Changing a nanobody against a Bet v I/Major latex protein domain-containing protein

The target, from a flowering plant: MKEAKTQVTADVGIDSLWKCLSKDLHSILPQVLPNLVQNGEVIEGDGGLGSVILFNFGPDVPNLKYQKEKIVELDESSHRIGLQVIEGGHLDLGFTFYKTSFQLTAISEKQTLVDVVYECETEQTVLPSKTTAGAVACIKGLENYLLSTDAI

The starting nanobody: EVQLLESGGGEVQPGGSLRLSCAASGFSIRDRLMHWYRQAPGKQREWVSTIFTGGETQYASSVKGRFTISRDNAKNTLYLQMSSLRAEDTAVYYCAKPARDPRTGRPITYWGQGTLVTVKP

The site spans two largely helical stretches of the target, around Q31 and Y145, and the loops beside them, including the tail ending at I152. Numbering is sequential along each chain rather than by an antibody scheme. All structures and outcomes here are computed predictions that no experiment has checked. Every change is in the nanobody, and each design is compared with the working design, the best so far.

1. Problem: F52 in CDR2 grazes target V32 and N144. Briefly: F52L and binding? Solution: No predicted effect, and the change is not kept. Leucine makes the same light contacts, suggesting that a hydrophobic side chain can serve here without a ring.

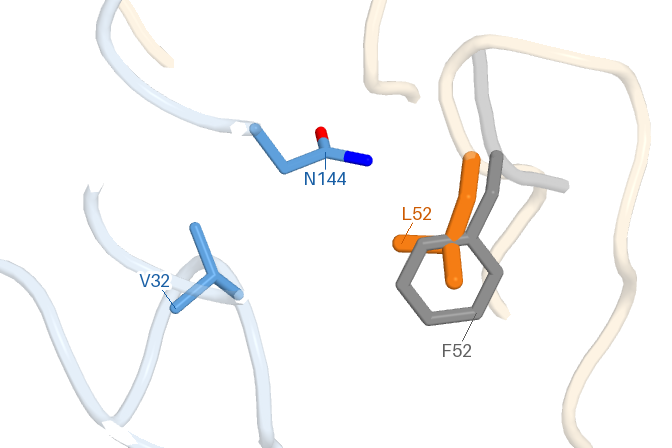
F52L beside target V32 and N144, with the old side chain gray, the new one orange and target residues blue. These views use one predicted model apiece and draw its polar contacts as dashes; a bond that most other predictions lack is treated as absent in the text.

2. Problem: R32 in CDR1 brushes target S148. In CDR3, the A99 backbone hydrogen-bonds to target Y145, while R100 lies against target Y145 and L146 and bonds to the T149 backbone. Up, down or flat: binding after R32Y, A99V and R100F? Solution: Down, as modelled. The nanobody shifts pose, with Y32 meeting target L93, G94 and E123, F100 meeting target L93, F95, Q124 and P128, and V99 finding no steady partner. No single change can be blamed.

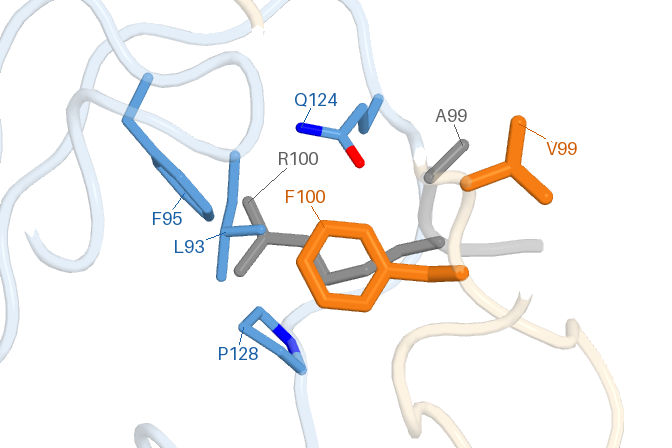
R100F and A99V near target L93, F95, Q124 and P128, with the old binder laid onto the new pose.

3. Problem: In CDR3, R100 contacts target Y145, L146 and T149, P107 nestles among target D24, S27, I28 and Y145, and I108 skims that same Y145. Is binding preserved, improved or reduced following R100H, P107V and I108N? Solution: Greatly reduced, by prediction. No reliable pose emerges, perhaps because two well-connected residues go at once.

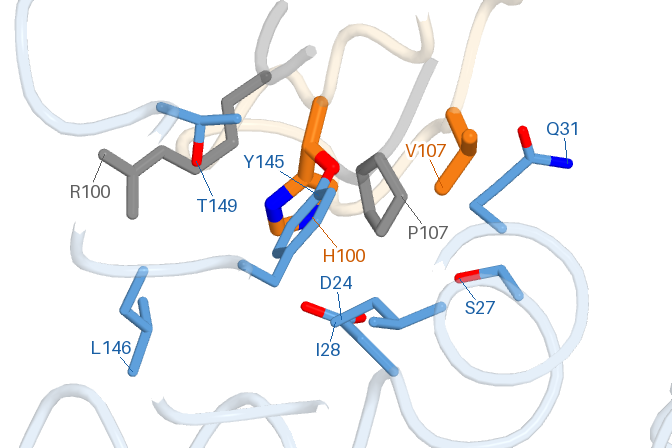
R100H and P107V with target D24, S27, I28, Y145, L146 and T149.

4. Problem: P98 in CDR3 rests against target Q31. Does P98D sacrifice binding strength? Solution: Yes, much of the predicted strength is lost. The nanobody cannot be placed with confidence. Aspartate may loosen the loop while putting a charge where a nonpolar ring fits.

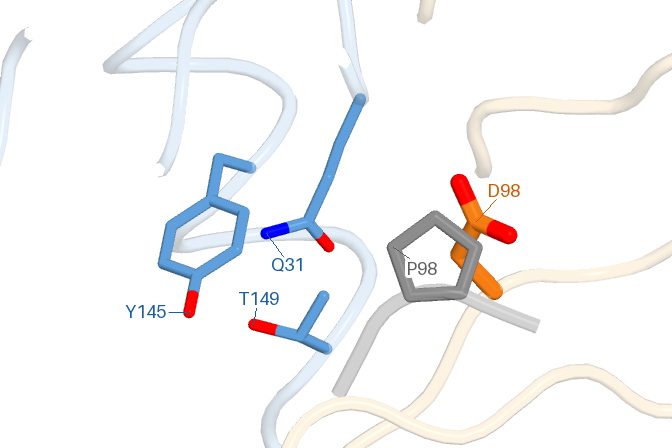
P98D with target Q31, Y145 and T149.

5. Problem: T50 in CDR2 lightly touches target P34. What does T50V do to binding? Solution: It strengthens predicted binding and joins the working design. The contact stays slight, but replacing a hydroxyl with a methyl may better suit the nonpolar proline ring.

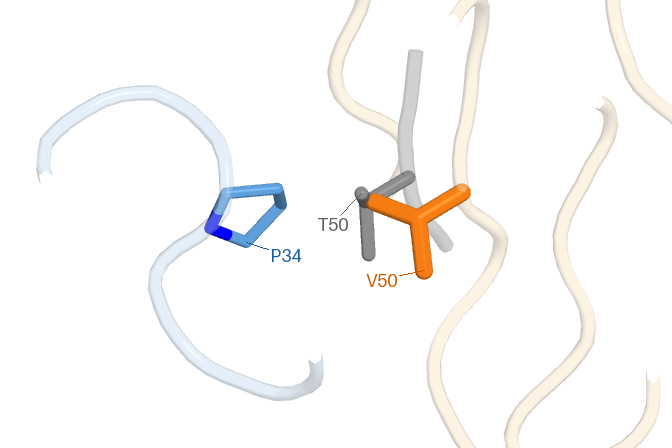
T50V beside target P34.

6. Problem: A99 in CDR3 hydrogen-bonds to target Y145 through its backbone. With A99V, would you expect a stronger or weaker binder? Solution: Much weaker, as computed. The bond survives and valine reaches target I152, while F52, P98 and R100 gain contacts with target N144, T149 and D150, respectively. These gains do not explain the loss, though the added bulk may strain the loop.

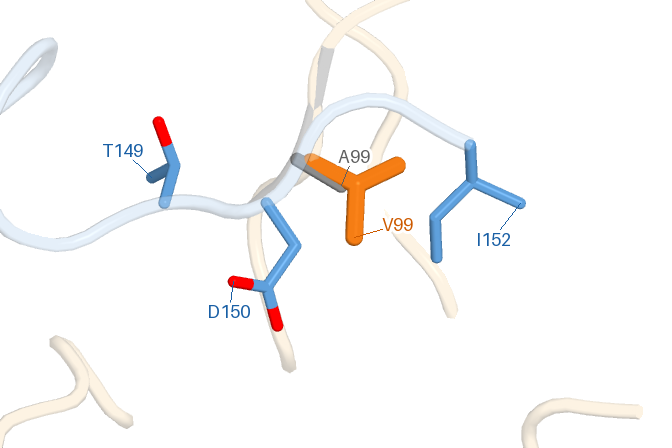
A99V with target T149, D150 and I152.

7. Problem: E56 in CDR2 has no lasting contact with the target. Briefly: E56I and binding? Solution: It improves predicted binding and is carried forward with T50V. Isoleucine has no steady partner either, so direct contacts cannot account for the gain.

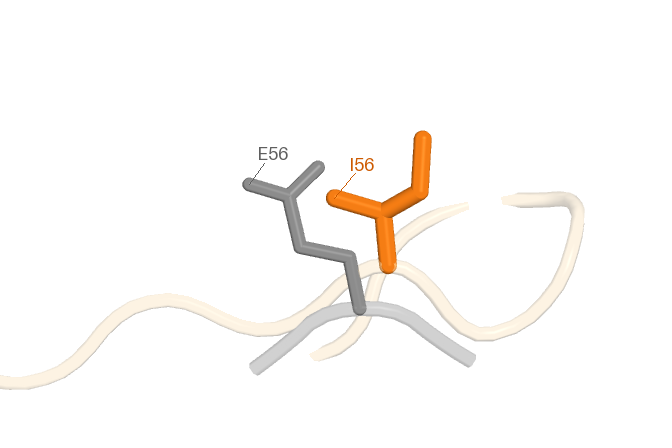
E56I, with no target residue close enough to draw.

8. Problem: P107 in CDR3 sits against target D24, S27, I28 and Y145. Up, down or flat: binding after P107N? Solution: Sharply down in the prediction, with no dependable pose. Proline probably supplies both a fixed bend and a compact packing surface, which flexible, polar asparagine lacks.

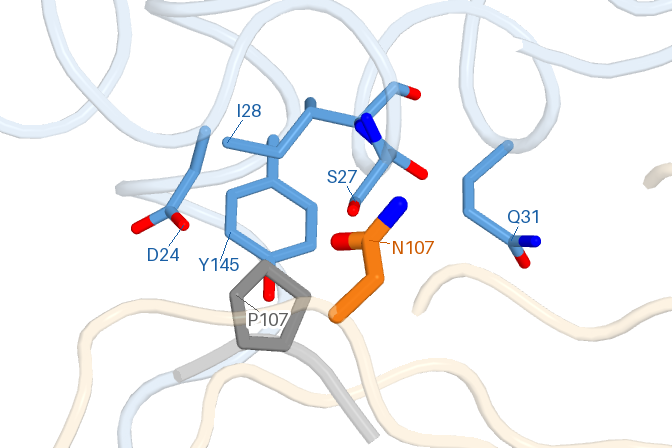
P107N laid onto the earlier design's pose, with target D24, S27, I28, Q31 and Y145.

9. Problem: T109 in CDR3 just reaches target Q31. Is binding preserved, improved or reduced following T109N? Solution: Predicted binding is greatly reduced. Asparagine still grazes target Q31, but nanobody L33 no longer packs there. A more polar side chain without threonine's branch near the backbone may unsettle this patch.

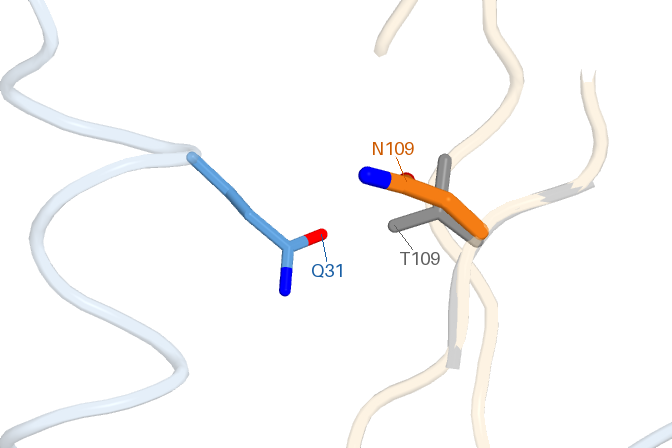
T109N beside target Q31.

10. Problem: D31 in CDR1 brushes target S148. Does D31Y sacrifice binding strength? Solution: Yes, modelled strength falls. Tyrosine makes the same faint contact, and nanobody V50 settles against target P34, so the contacts leave the decline unexplained.

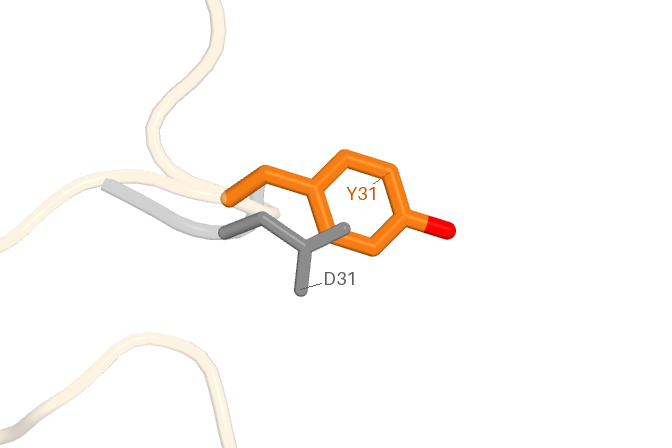
D31Y, with no target residue near enough to show.

11. Problem: In CDR1, R32 skims target S148 and D150, and L33 leans on target Q31 and S148. G105 in CDR3 has no steady partner. What do R32Y, L33R and G105Y do to binding? Solution: They severely weaken predicted binding. Y32 hydrogen-bonds to target D150, R33 bonds to target Q31 and T149, and Y105 meets target S16, K19, Y145 and L146. Despite these and other gains, F52 and P98 lose their packing against target V32 and Q31, and A99 loses its bond to target Y145. The new contacts may displace more valuable ones.

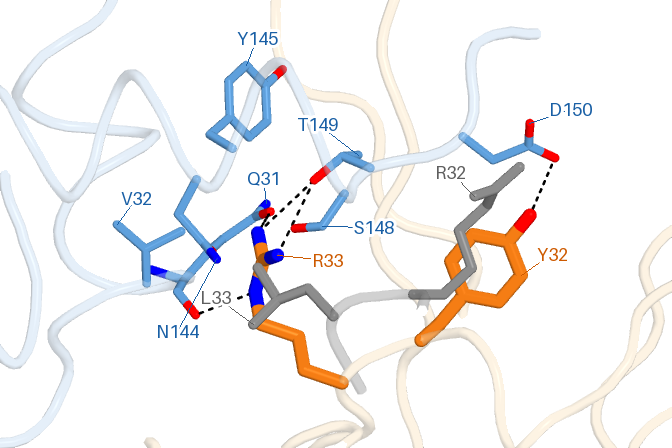
L33R and R32Y with target Q31, V32, S148, T149 and D150.

12. Problem: R32 lightly touches target S148 and D150. With R32F alone, would you expect a stronger or weaker binder? Solution: Far weaker, as modelled. The ring lies against target T149, and nanobody L33 loses its hold on target Q31. Removing a positive charge near target D150 may also be costly.

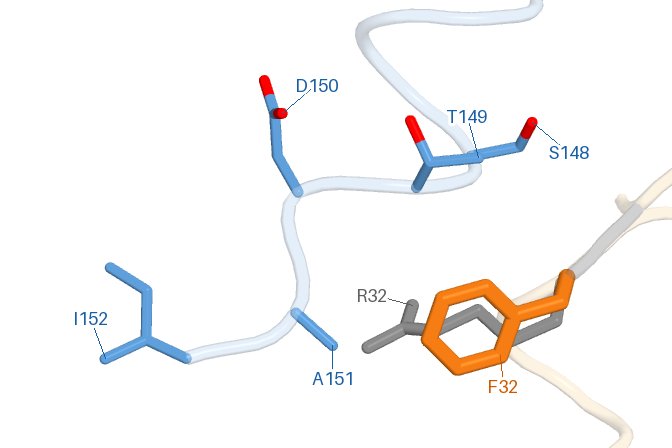
R32F with target S148, T149, D150, A151 and I152.

13. Problem: R32 still sits at the fringe of target S148 and D150. Briefly: R32K and binding? Solution: No notable effect is predicted, and arginine stays. Lysine rests against target D150, suggesting that either positive side chain suits this acidic neighbor.

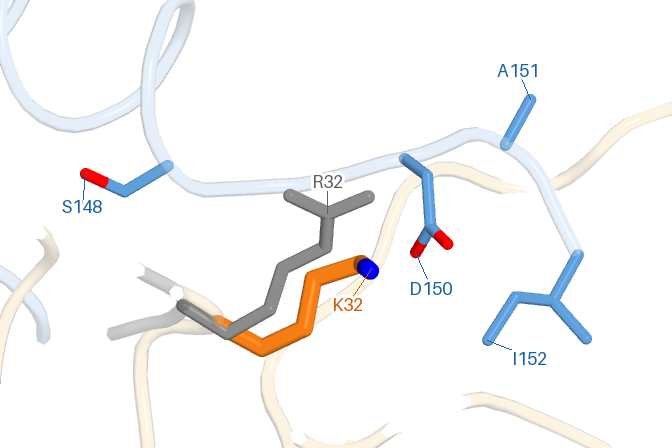
R32K with target S148, D150, A151 and I152.

14. Problem: In the working design, F52 presses against target V32 and N144. Up, down or flat: binding after F52Y? Solution: Down, by prediction. Tyrosine stays against target V32 and hydrogen-bonds to its backbone, but no longer packs against N144. Nanobody V50 gains packing with target P34, while nanobody L33 loses it with target Q31. Accommodating the hydroxyl may cost more than its bond returns.

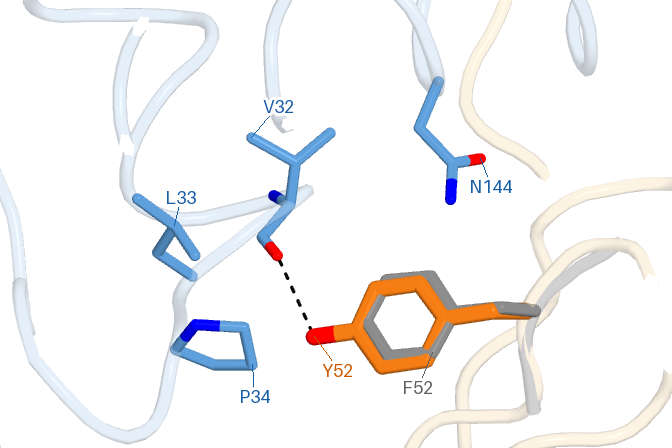
F52Y with target V32, L33, P34 and N144.

15. Problem: P98 lies against target Q31. Is binding preserved, improved or reduced following P98A? Solution: Reduced, as computed. Alanine only grazes target Q31 and T149, although R100 gains packing with target T149 and T109 bonds to target Q31. The loss is milder than with aspartate, suggesting that the ring matters and a negative charge adds a further penalty.

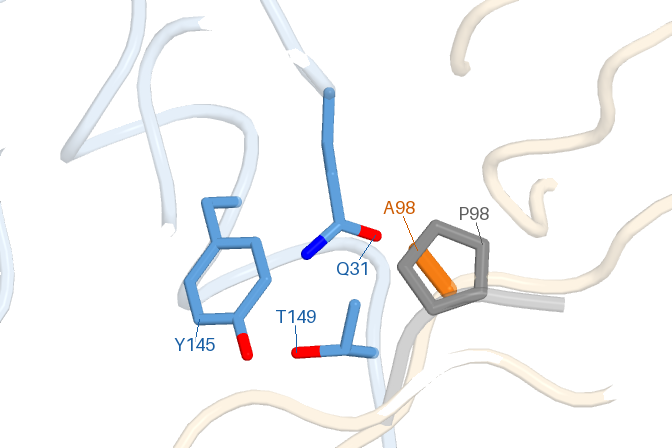
P98A with target Q31, Y145 and T149.

16. Problem: A99 offers a backbone hydrogen bond to target Y145. Does A99L sacrifice binding strength? Solution: Yes, the predicted loss is large. Like valine, leucine keeps the bond and reaches target I152. The contacts give no clear cause, but both results suggest that this position needs a small residue.

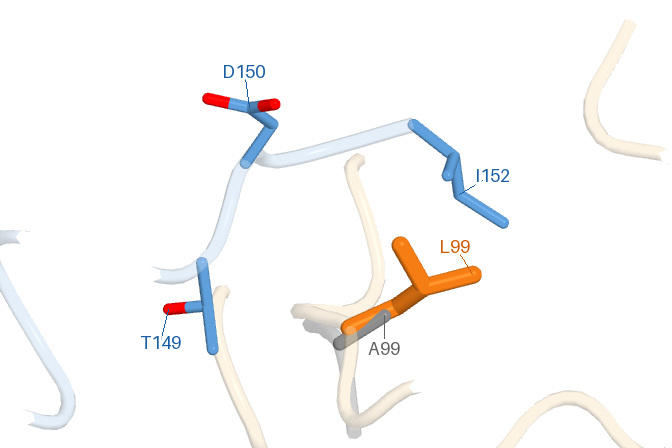
A99L with target T149, D150 and I152.

17. Problem: In CDR3, P102 has no steady partner, R106 forms a salt bridge with target D24, and T109 brushes target Q31. What do P102R, R106N and T109I do to binding? Solution: They strengthen predicted binding, and all three enter the working design. R102 lies along target A151 and I152, pairing backbones with the latter. N106 trades the salt bridge for a hydrogen bond to target K19. I109 packs against target Q31, which gains hydrogen bonds from nanobody H35 and Y37. A closer grip on that glutamine and the tail may explain the gain, but no change can be credited alone.

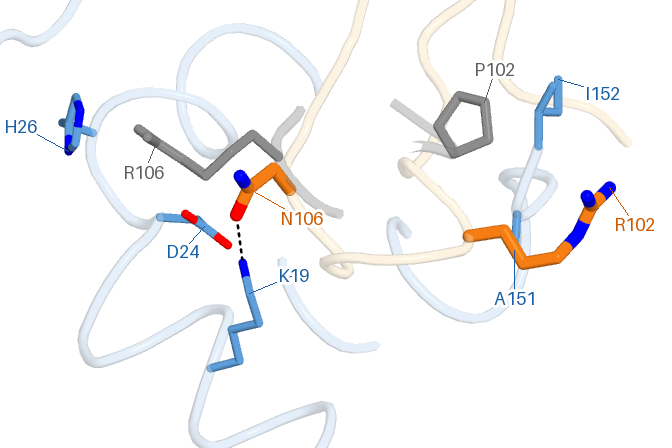
P102R and R106N with target K19, D24, H26, A151 and I152.

18. Problem: R32 now packs against target D150 and forms a salt bridge with it. With R32K here, would you expect a stronger or weaker binder? Solution: Neither; predicted binding is comparable, and arginine stays. Lysine keeps both interactions, so charge seems to matter more than exact shape.

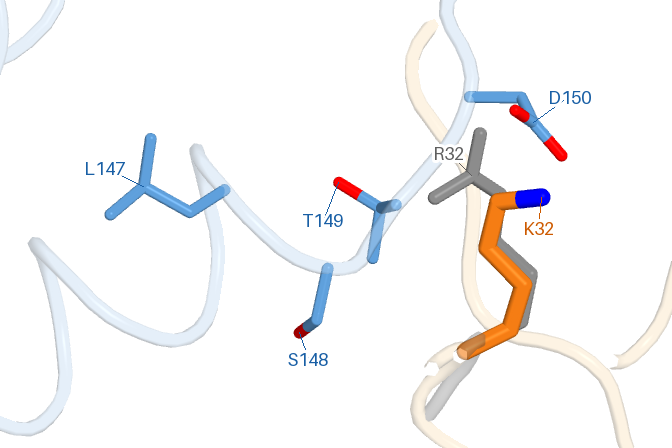
R32K with target L147, S148, T149 and D150.

The best design carries T50V, E56I, P102R, R106N and T109I. Its interface is modelled with confidence, and it is predicted to bind far better than the starting nanobody.

Its sequence: EVQLLESGGGEVQPGGSLRLSCAASGFSIRDRLMHWYRQAPGKQREWVSVIFTGGITQYASSVKGRFTISRDNAKNTLYLQMSSLRAEDTAVYYCAKPARDRRTGNPIIYWGQGTLVTVKP

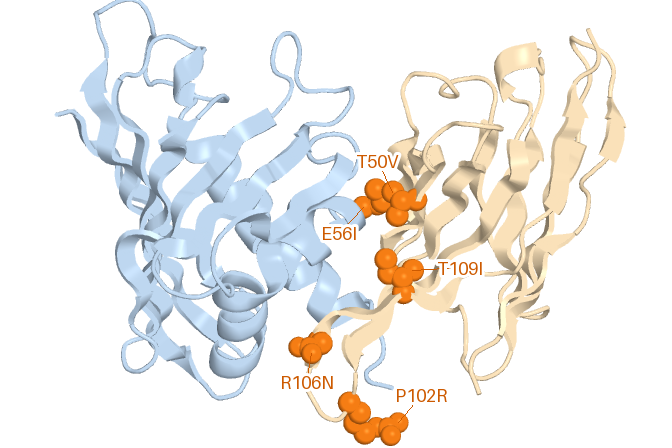
The final complex, with the target pale blue, the binder pale orange and side chains that differ from the start as orange spheres.

What does this target want from a binder? The predictions favor surrounding target Q31 with nonpolar packing from nanobody L33, P98 and I109 and hydrogen bonds from H35 and Y37. Nearby, they favor hydrophobic side chains: W47 and V50 by target P34, and phenylalanine at 52 by target V32 and N144, with leucine comparable in the starting design. Along the target's tail, they favor backbone pairing from R100 and R102, and positive charges facing target D150, supplied by K97 and either arginine or lysine at 32.

CDR3 fares best with prolines at 98 and 107 and a small alanine at 99, whose backbone holds target Y145. The predictions argue against extra bulk at 99, aromatic rings at nanobody positions 31 and 32, tyrosine at 52 and asparagine at 109. Extra contacts alone are a poor guide, particularly when they come at the expense of packing around target Q31.